User: The target is a DUF1257 domain-containing protein from Cyanobacteriota: MSHFSTLRTKVTDAAILTSALNDLGISVQTDADVRGYNGQQIRADIVAVLEGEYDLGWSQNADGSFDLIADLWGVAKRHNQTELINSINQKYAINKTLSEVKRTGLNNANVSLVLQ

The starting nanobody, numbered sequentially along its chain, is: QVQLVESGGGLVQAGDSLRLSCAASGRTLSRYVMAWFRQAPGKEREFVAAIKWSDGSTYYADSVRGRFTISKDNAKNTVNLRMNSLKSEDTAIYYCAAVYGTDPDYLSLPSVYLYWGQGTQVTVSS

Advisor: All structures and binding effects here are computed predictions, not measurements.

User: What does swapping the binder's tyrosine 100 to arginine do?

Advisor: It is predicted to impair binding severely. In CDR3, Tyr100 rests against target Thr30, Asp45 and Ile46 and hydrogen-bonds to Asp45. Arginine could in principle pair with that aspartate, but the mutant has no reliable pose, suggesting that charge cannot replace the ring's fit.

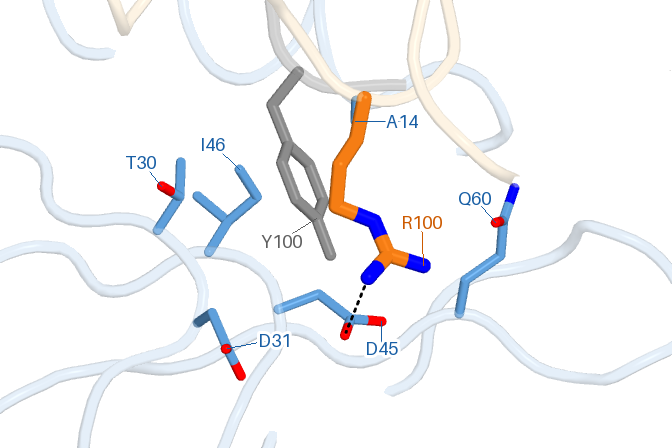
Tyrosine 100 to arginine, with the old side chain gray, the new one orange, and target residues including Thr30, Asp45 and Ile46 blue. Only one of the repeated predictions is pictured each time, with dashes for its possible hydrogen bonds; the description keeps to bonds found in a majority of the models.

User: And leucine 109 to phenylalanine, also in CDR3?

Advisor: This mutant scores far below the start. Leu109 lies against Ser99 and Lys102 on a target helix. With phenylalanine the binder's placement becomes uncertain, perhaps because the rigid ring needs more room.

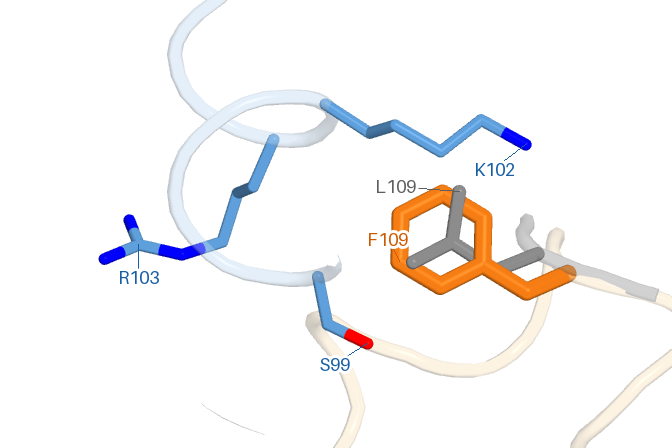
Leucine 109 to phenylalanine, beside target Ser99, Lys102 and Arg103.

User: What about tyrosine 32 to leucine, in CDR1?

Advisor: Predicted binding is badly impaired. Tyr32 hydrogen-bonds to Thr30 on a target strand, which leucine's side chain cannot do. No dependable pose emerges, so blaming that bond is an inference.

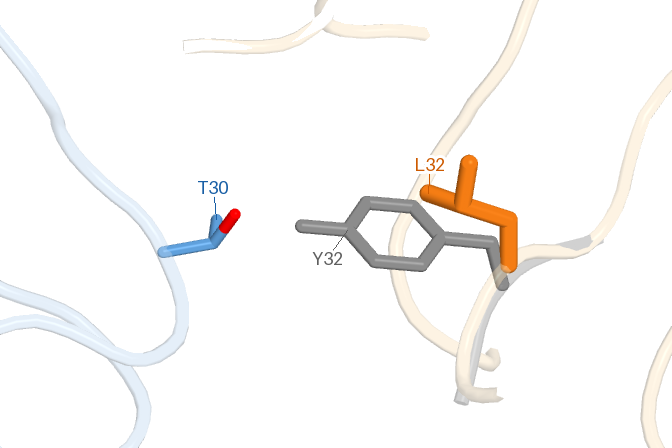
Tyrosine 32 to leucine, overlaid on the earlier pose near target Thr30.

User: How does tyrosine 106 to alanine fare?

Advisor: It scores far below the start. This CDR3 tyrosine touches target Asp13, Ile16, Ser99, Glu100 and Arg103, with a hydrogen bond to Glu100. Alanine's methyl group probably leaves that space unfilled, and the mutant cannot be placed reliably.

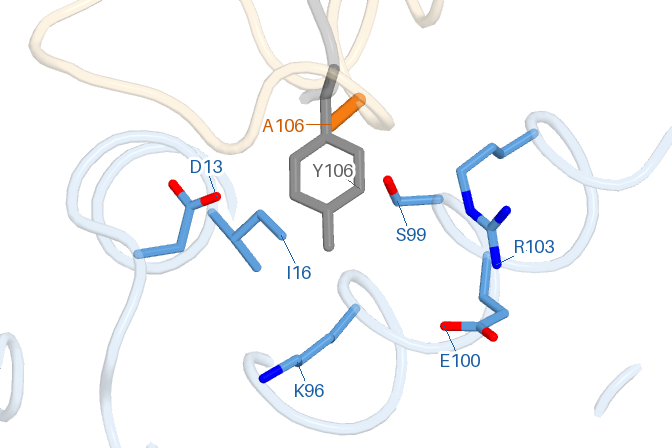
Tyrosine 106 to alanine, among target Asp13, Ile16, Glu100 and Arg103.

User: What if we swap tyrosine 100 to histidine?

Advisor: That is predicted to impair binding greatly. Histidine keeps a ring, but a smaller, more polar one that may not span target Thr30, Asp45 and Ile46 as tyrosine does. Its own contacts are uncertain.

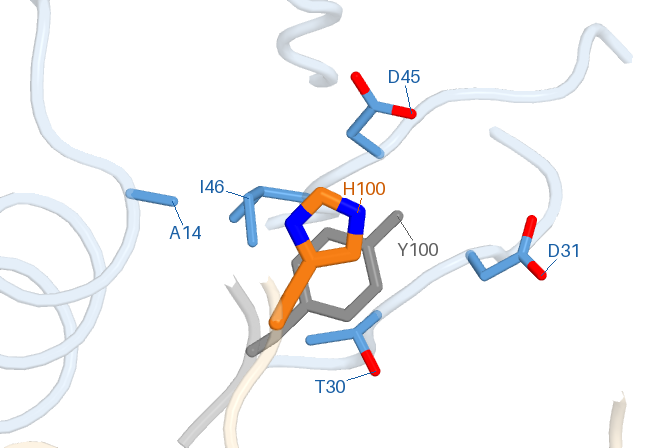
Tyrosine 100 to histidine, near target Thr30, Asp45 and Ile46.

User: And tyrosine 106 to glutamate?

Advisor: It scores far below the start, with no trustworthy pose. Glutamate removes the aromatic surface and would bring negative charge near target Asp13 and Glu100. Since alanine also fares badly, losing tyrosine may be explanation enough.

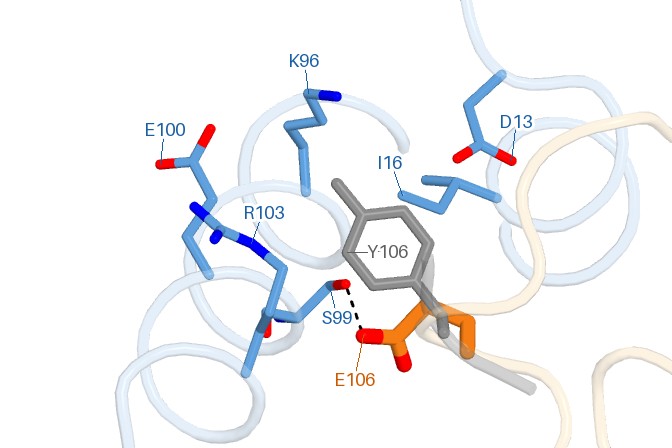
Tyrosine 106 to glutamate, among target Asp13, Lys96, Glu100 and Arg103.

User: What happens with tyrosine 32 to asparagine?

Advisor: The swap is predicted to impair binding sharply and leaves the pose unresolved. Asparagine can hydrogen-bond, but like leucine it is shorter than tyrosine and lacks a ring. Reaching target Thr30 may take tyrosine's length as well as its polar tip.

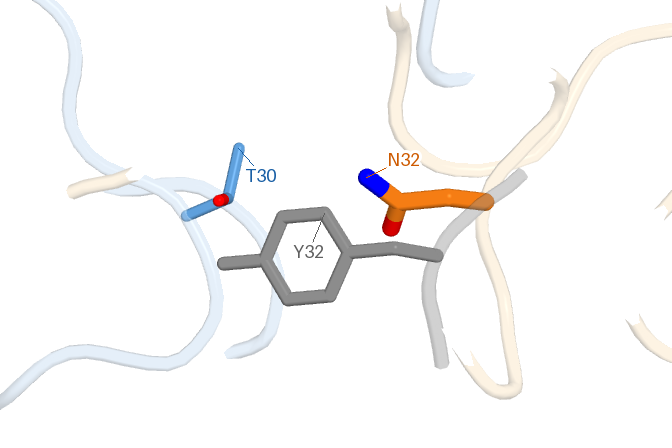
Tyrosine 32 to asparagine, beside target Thr30.

User: How about serine 111 to phenylalanine, in CDR3?

Advisor: It scores above the start and becomes the best design so far. Serine only grazes target Ser19, whereas phenylalanine settles against Ser19 and Ser99, plausibly filling space between their helices. Binder Gly101 also gains a backbone hydrogen bond with target Ala14, while binder Val112 loses contact with target Ala15.

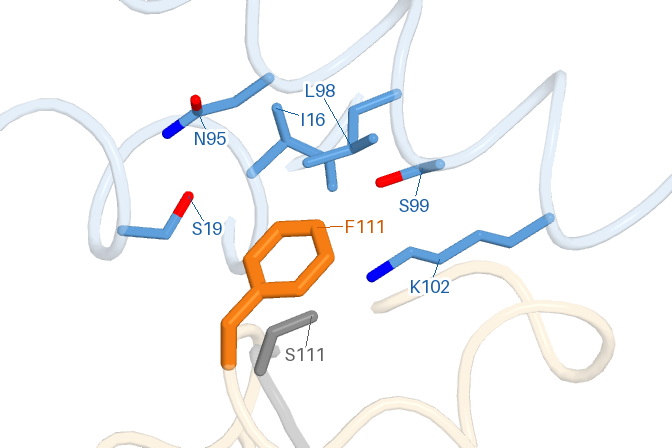
Serine 111 to phenylalanine, near target Ser19, Asn95, Leu98 and Ser99.

User: With Phe111 kept, what does arginine 31 to histidine do?

Advisor: It is predicted to impair binding heavily. Arg31, in CDR1, forms a salt bridge with target Asp45. Histidine is shorter and mostly neutral, so it probably cannot keep that pairing, though there is no firm pose to inspect.

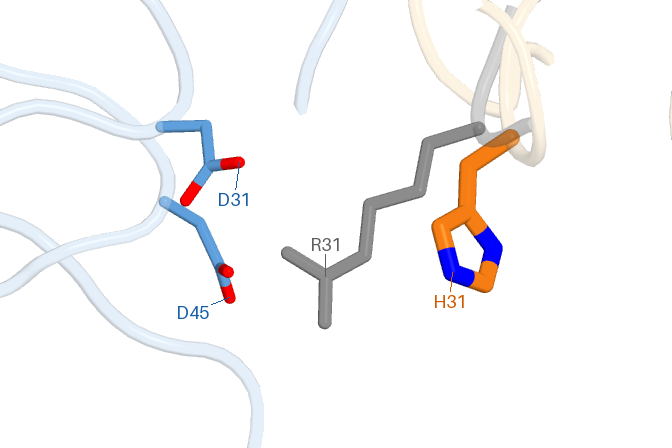
Arginine 31 to histidine, overlaid on the earlier pose near target Asp31 and Asp45.

User: And tyrosine 100 to tryptophan?

Advisor: This mutant scores far below the best design so far. Tryptophan still touches target Asp45 and Ile46, and trades Thr30 for Ala14 and Phe66. The binder shifts, losing the contact of its Gln1 with target Gln29, its Tyr32 hydrogen bond to target Thr30, and its Gly101 backbone bond with target Ala15. The larger ring seems to fit at the expense of other contacts.

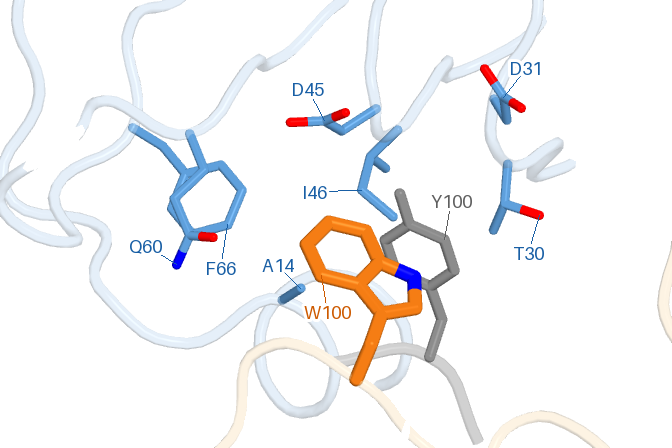
Tyrosine 100 to tryptophan, among target Ala14, Asp45, Ile46 and Phe66.

User: What about serine 108 to methionine, in CDR3?

Advisor: Predicted binding is essentially unchanged, so the swap is not kept. Methionine leans on Leu106 in a target loop, which serine hardly reaches, but this added hydrophobic contact brings no evident gain.

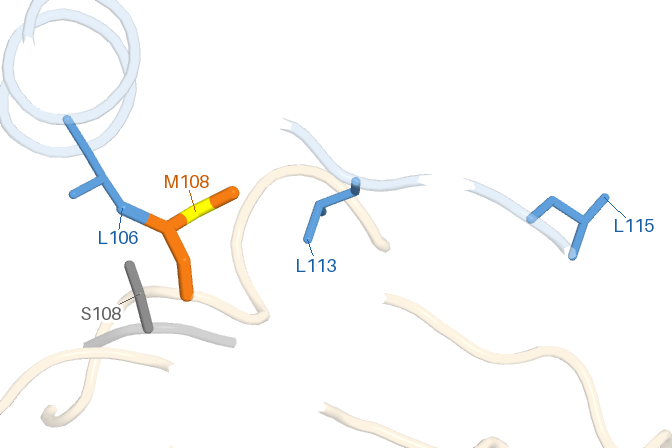
Serine 108 to methionine, near target Leu106, Leu113 and Leu115.

User: And serine 108 to proline?

Advisor: It is predicted to improve binding, and joins Phe111 in the best design so far. Proline nestles against target Leu106 and Leu113. Binder Asp62 gains a hydrogen bond to target Ser112, while binder Tyr100 stops packing against target Asp45. Given the methionine result, touching Leu106 seems insufficient; proline's compact shape or its stiffening of the loop may be what helps.

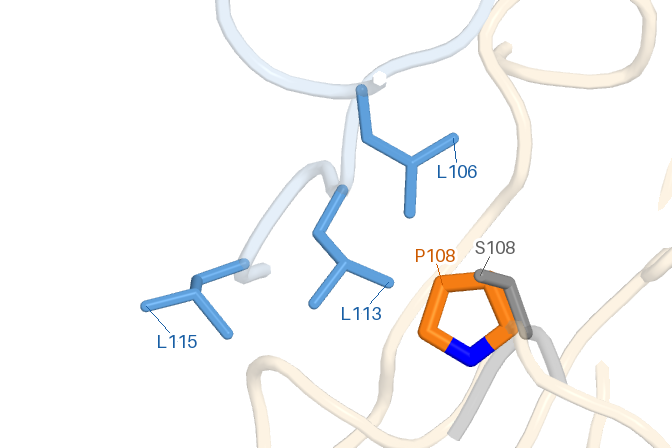
Serine 108 to proline, near target Leu106, Leu113 and Leu115.

User: What comes of arginine 27 to asparagine, in CDR1?

Advisor: It scores above the best design so far and is carried forward. Arginine lies against target Asp31, forming a salt bridge and a hydrogen bond to its backbone. Asparagine bonds to the backbone of target Thr30 instead, and binder Tyr100 now touches and hydrogen-bonds to Asp31. The shorter side chain may free that aspartate for the tyrosine. Elsewhere, binder Asp62 and Arg65 lose their respective contacts with target Ser112 and Val114, so contacts alone do not settle the cause.

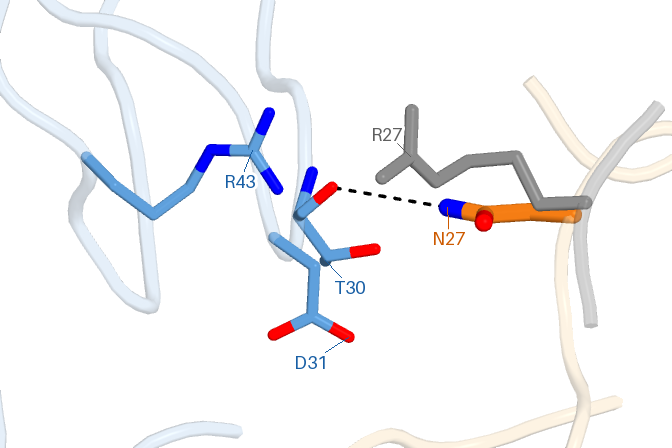
Arginine 27 to asparagine, beside target Thr30, Asp31 and Arg43.

User: How does aspartate 105 to asparagine do?

Advisor: It is predicted to impair binding, so Asp105 stays. This CDR3 aspartate lies against target Arg103 in a salt bridge, whereas neutral asparagine makes only a backbone hydrogen bond there. The binder moves: its Asp103 loses a salt bridge to the same arginine, and its Tyr106 loses hydrogen bonds to target Lys96 and Arg103. New framework contacts, from Phe47 to target Leu113 and from Tyr59 to target Leu113 and Leu115, apparently do not compensate.

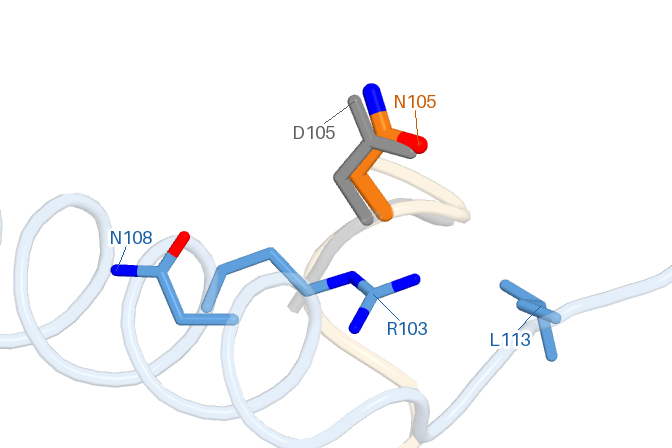
Aspartate 105 to asparagine, near target Arg103, Asn108 and Leu113.

User: What about phenylalanine 111 to serine?

Advisor: The reversal scores below the best design so far, so Phe111 stays. Here the ring covers target Ser19, Asn95, Leu98 and Ser99, while serine merely brushes Ser19 and Lys102. In the altered pose, binder Arg31 and Tyr100 lose their bonds to target Asp31, and Tyr100 leaves target Ala14. Binder Tyr59 and Asp62 gain contacts with target Leu113 and Asn110, respectively. The ring probably helps position the wider interface.

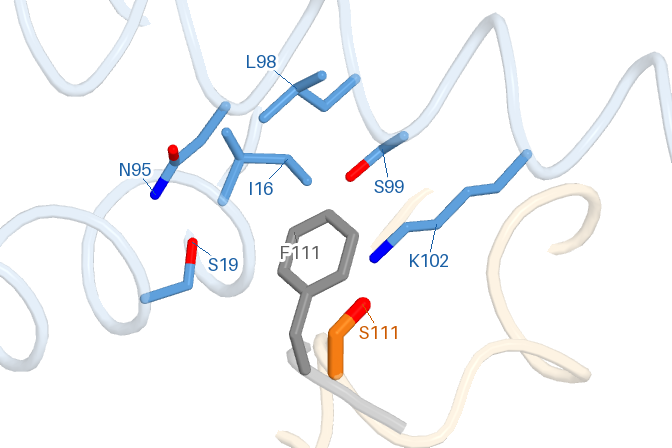
Phenylalanine 111 to serine, near target Ser19, Asn95, Leu98 and Ser99.

User: Which design is best overall?

Advisor: It combines arginine 27 to asparagine, serine 108 to proline and serine 111 to phenylalanine. It scores far above the start, with a confidently predicted interface: QVQLVESGGGLVQAGDSLRLSCAASGNTLSRYVMAWFRQAPGKEREFVAAIKWSDGSTYYADSVRGRFTISKDNAKNTVNLRMNSLKSEDTAIYYCAAVYGTDPDYLPLPFVYLYWGQGTQVTVSS

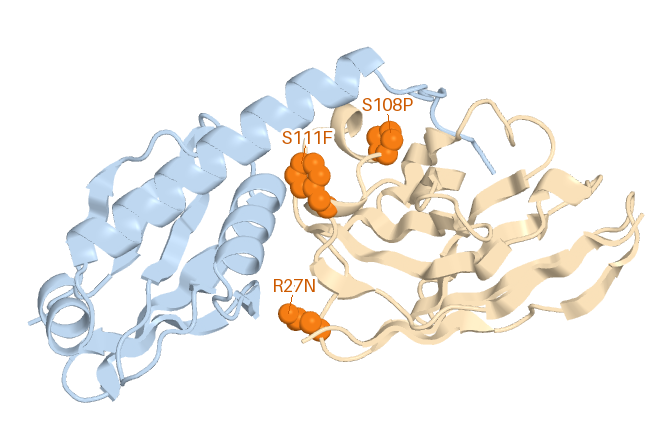
The final complex, with the target pale blue, the binder pale orange, and side chains that differ from the start as orange spheres.

User: What does this target want from a binder?

Advisor: Along the target's strands, the predictions favor tyrosine at binder positions 32 and 100, a long positive side chain at 31 for target Asp31 and Asp45, and the short, polar asparagine at 27. Against the helices, they favor binder Tyr106 for packing and hydrogen bonds, a negative charge at 105 for target Arg103, leucine at 109 and a phenyl ring at 111. Proline at binder position 108 suits the target's nearby leucines.

They argue against replacing those tyrosines, even with another aromatic at 100, against removing the charge at 31 or 105, and against phenylalanine at 109 or serine at 111.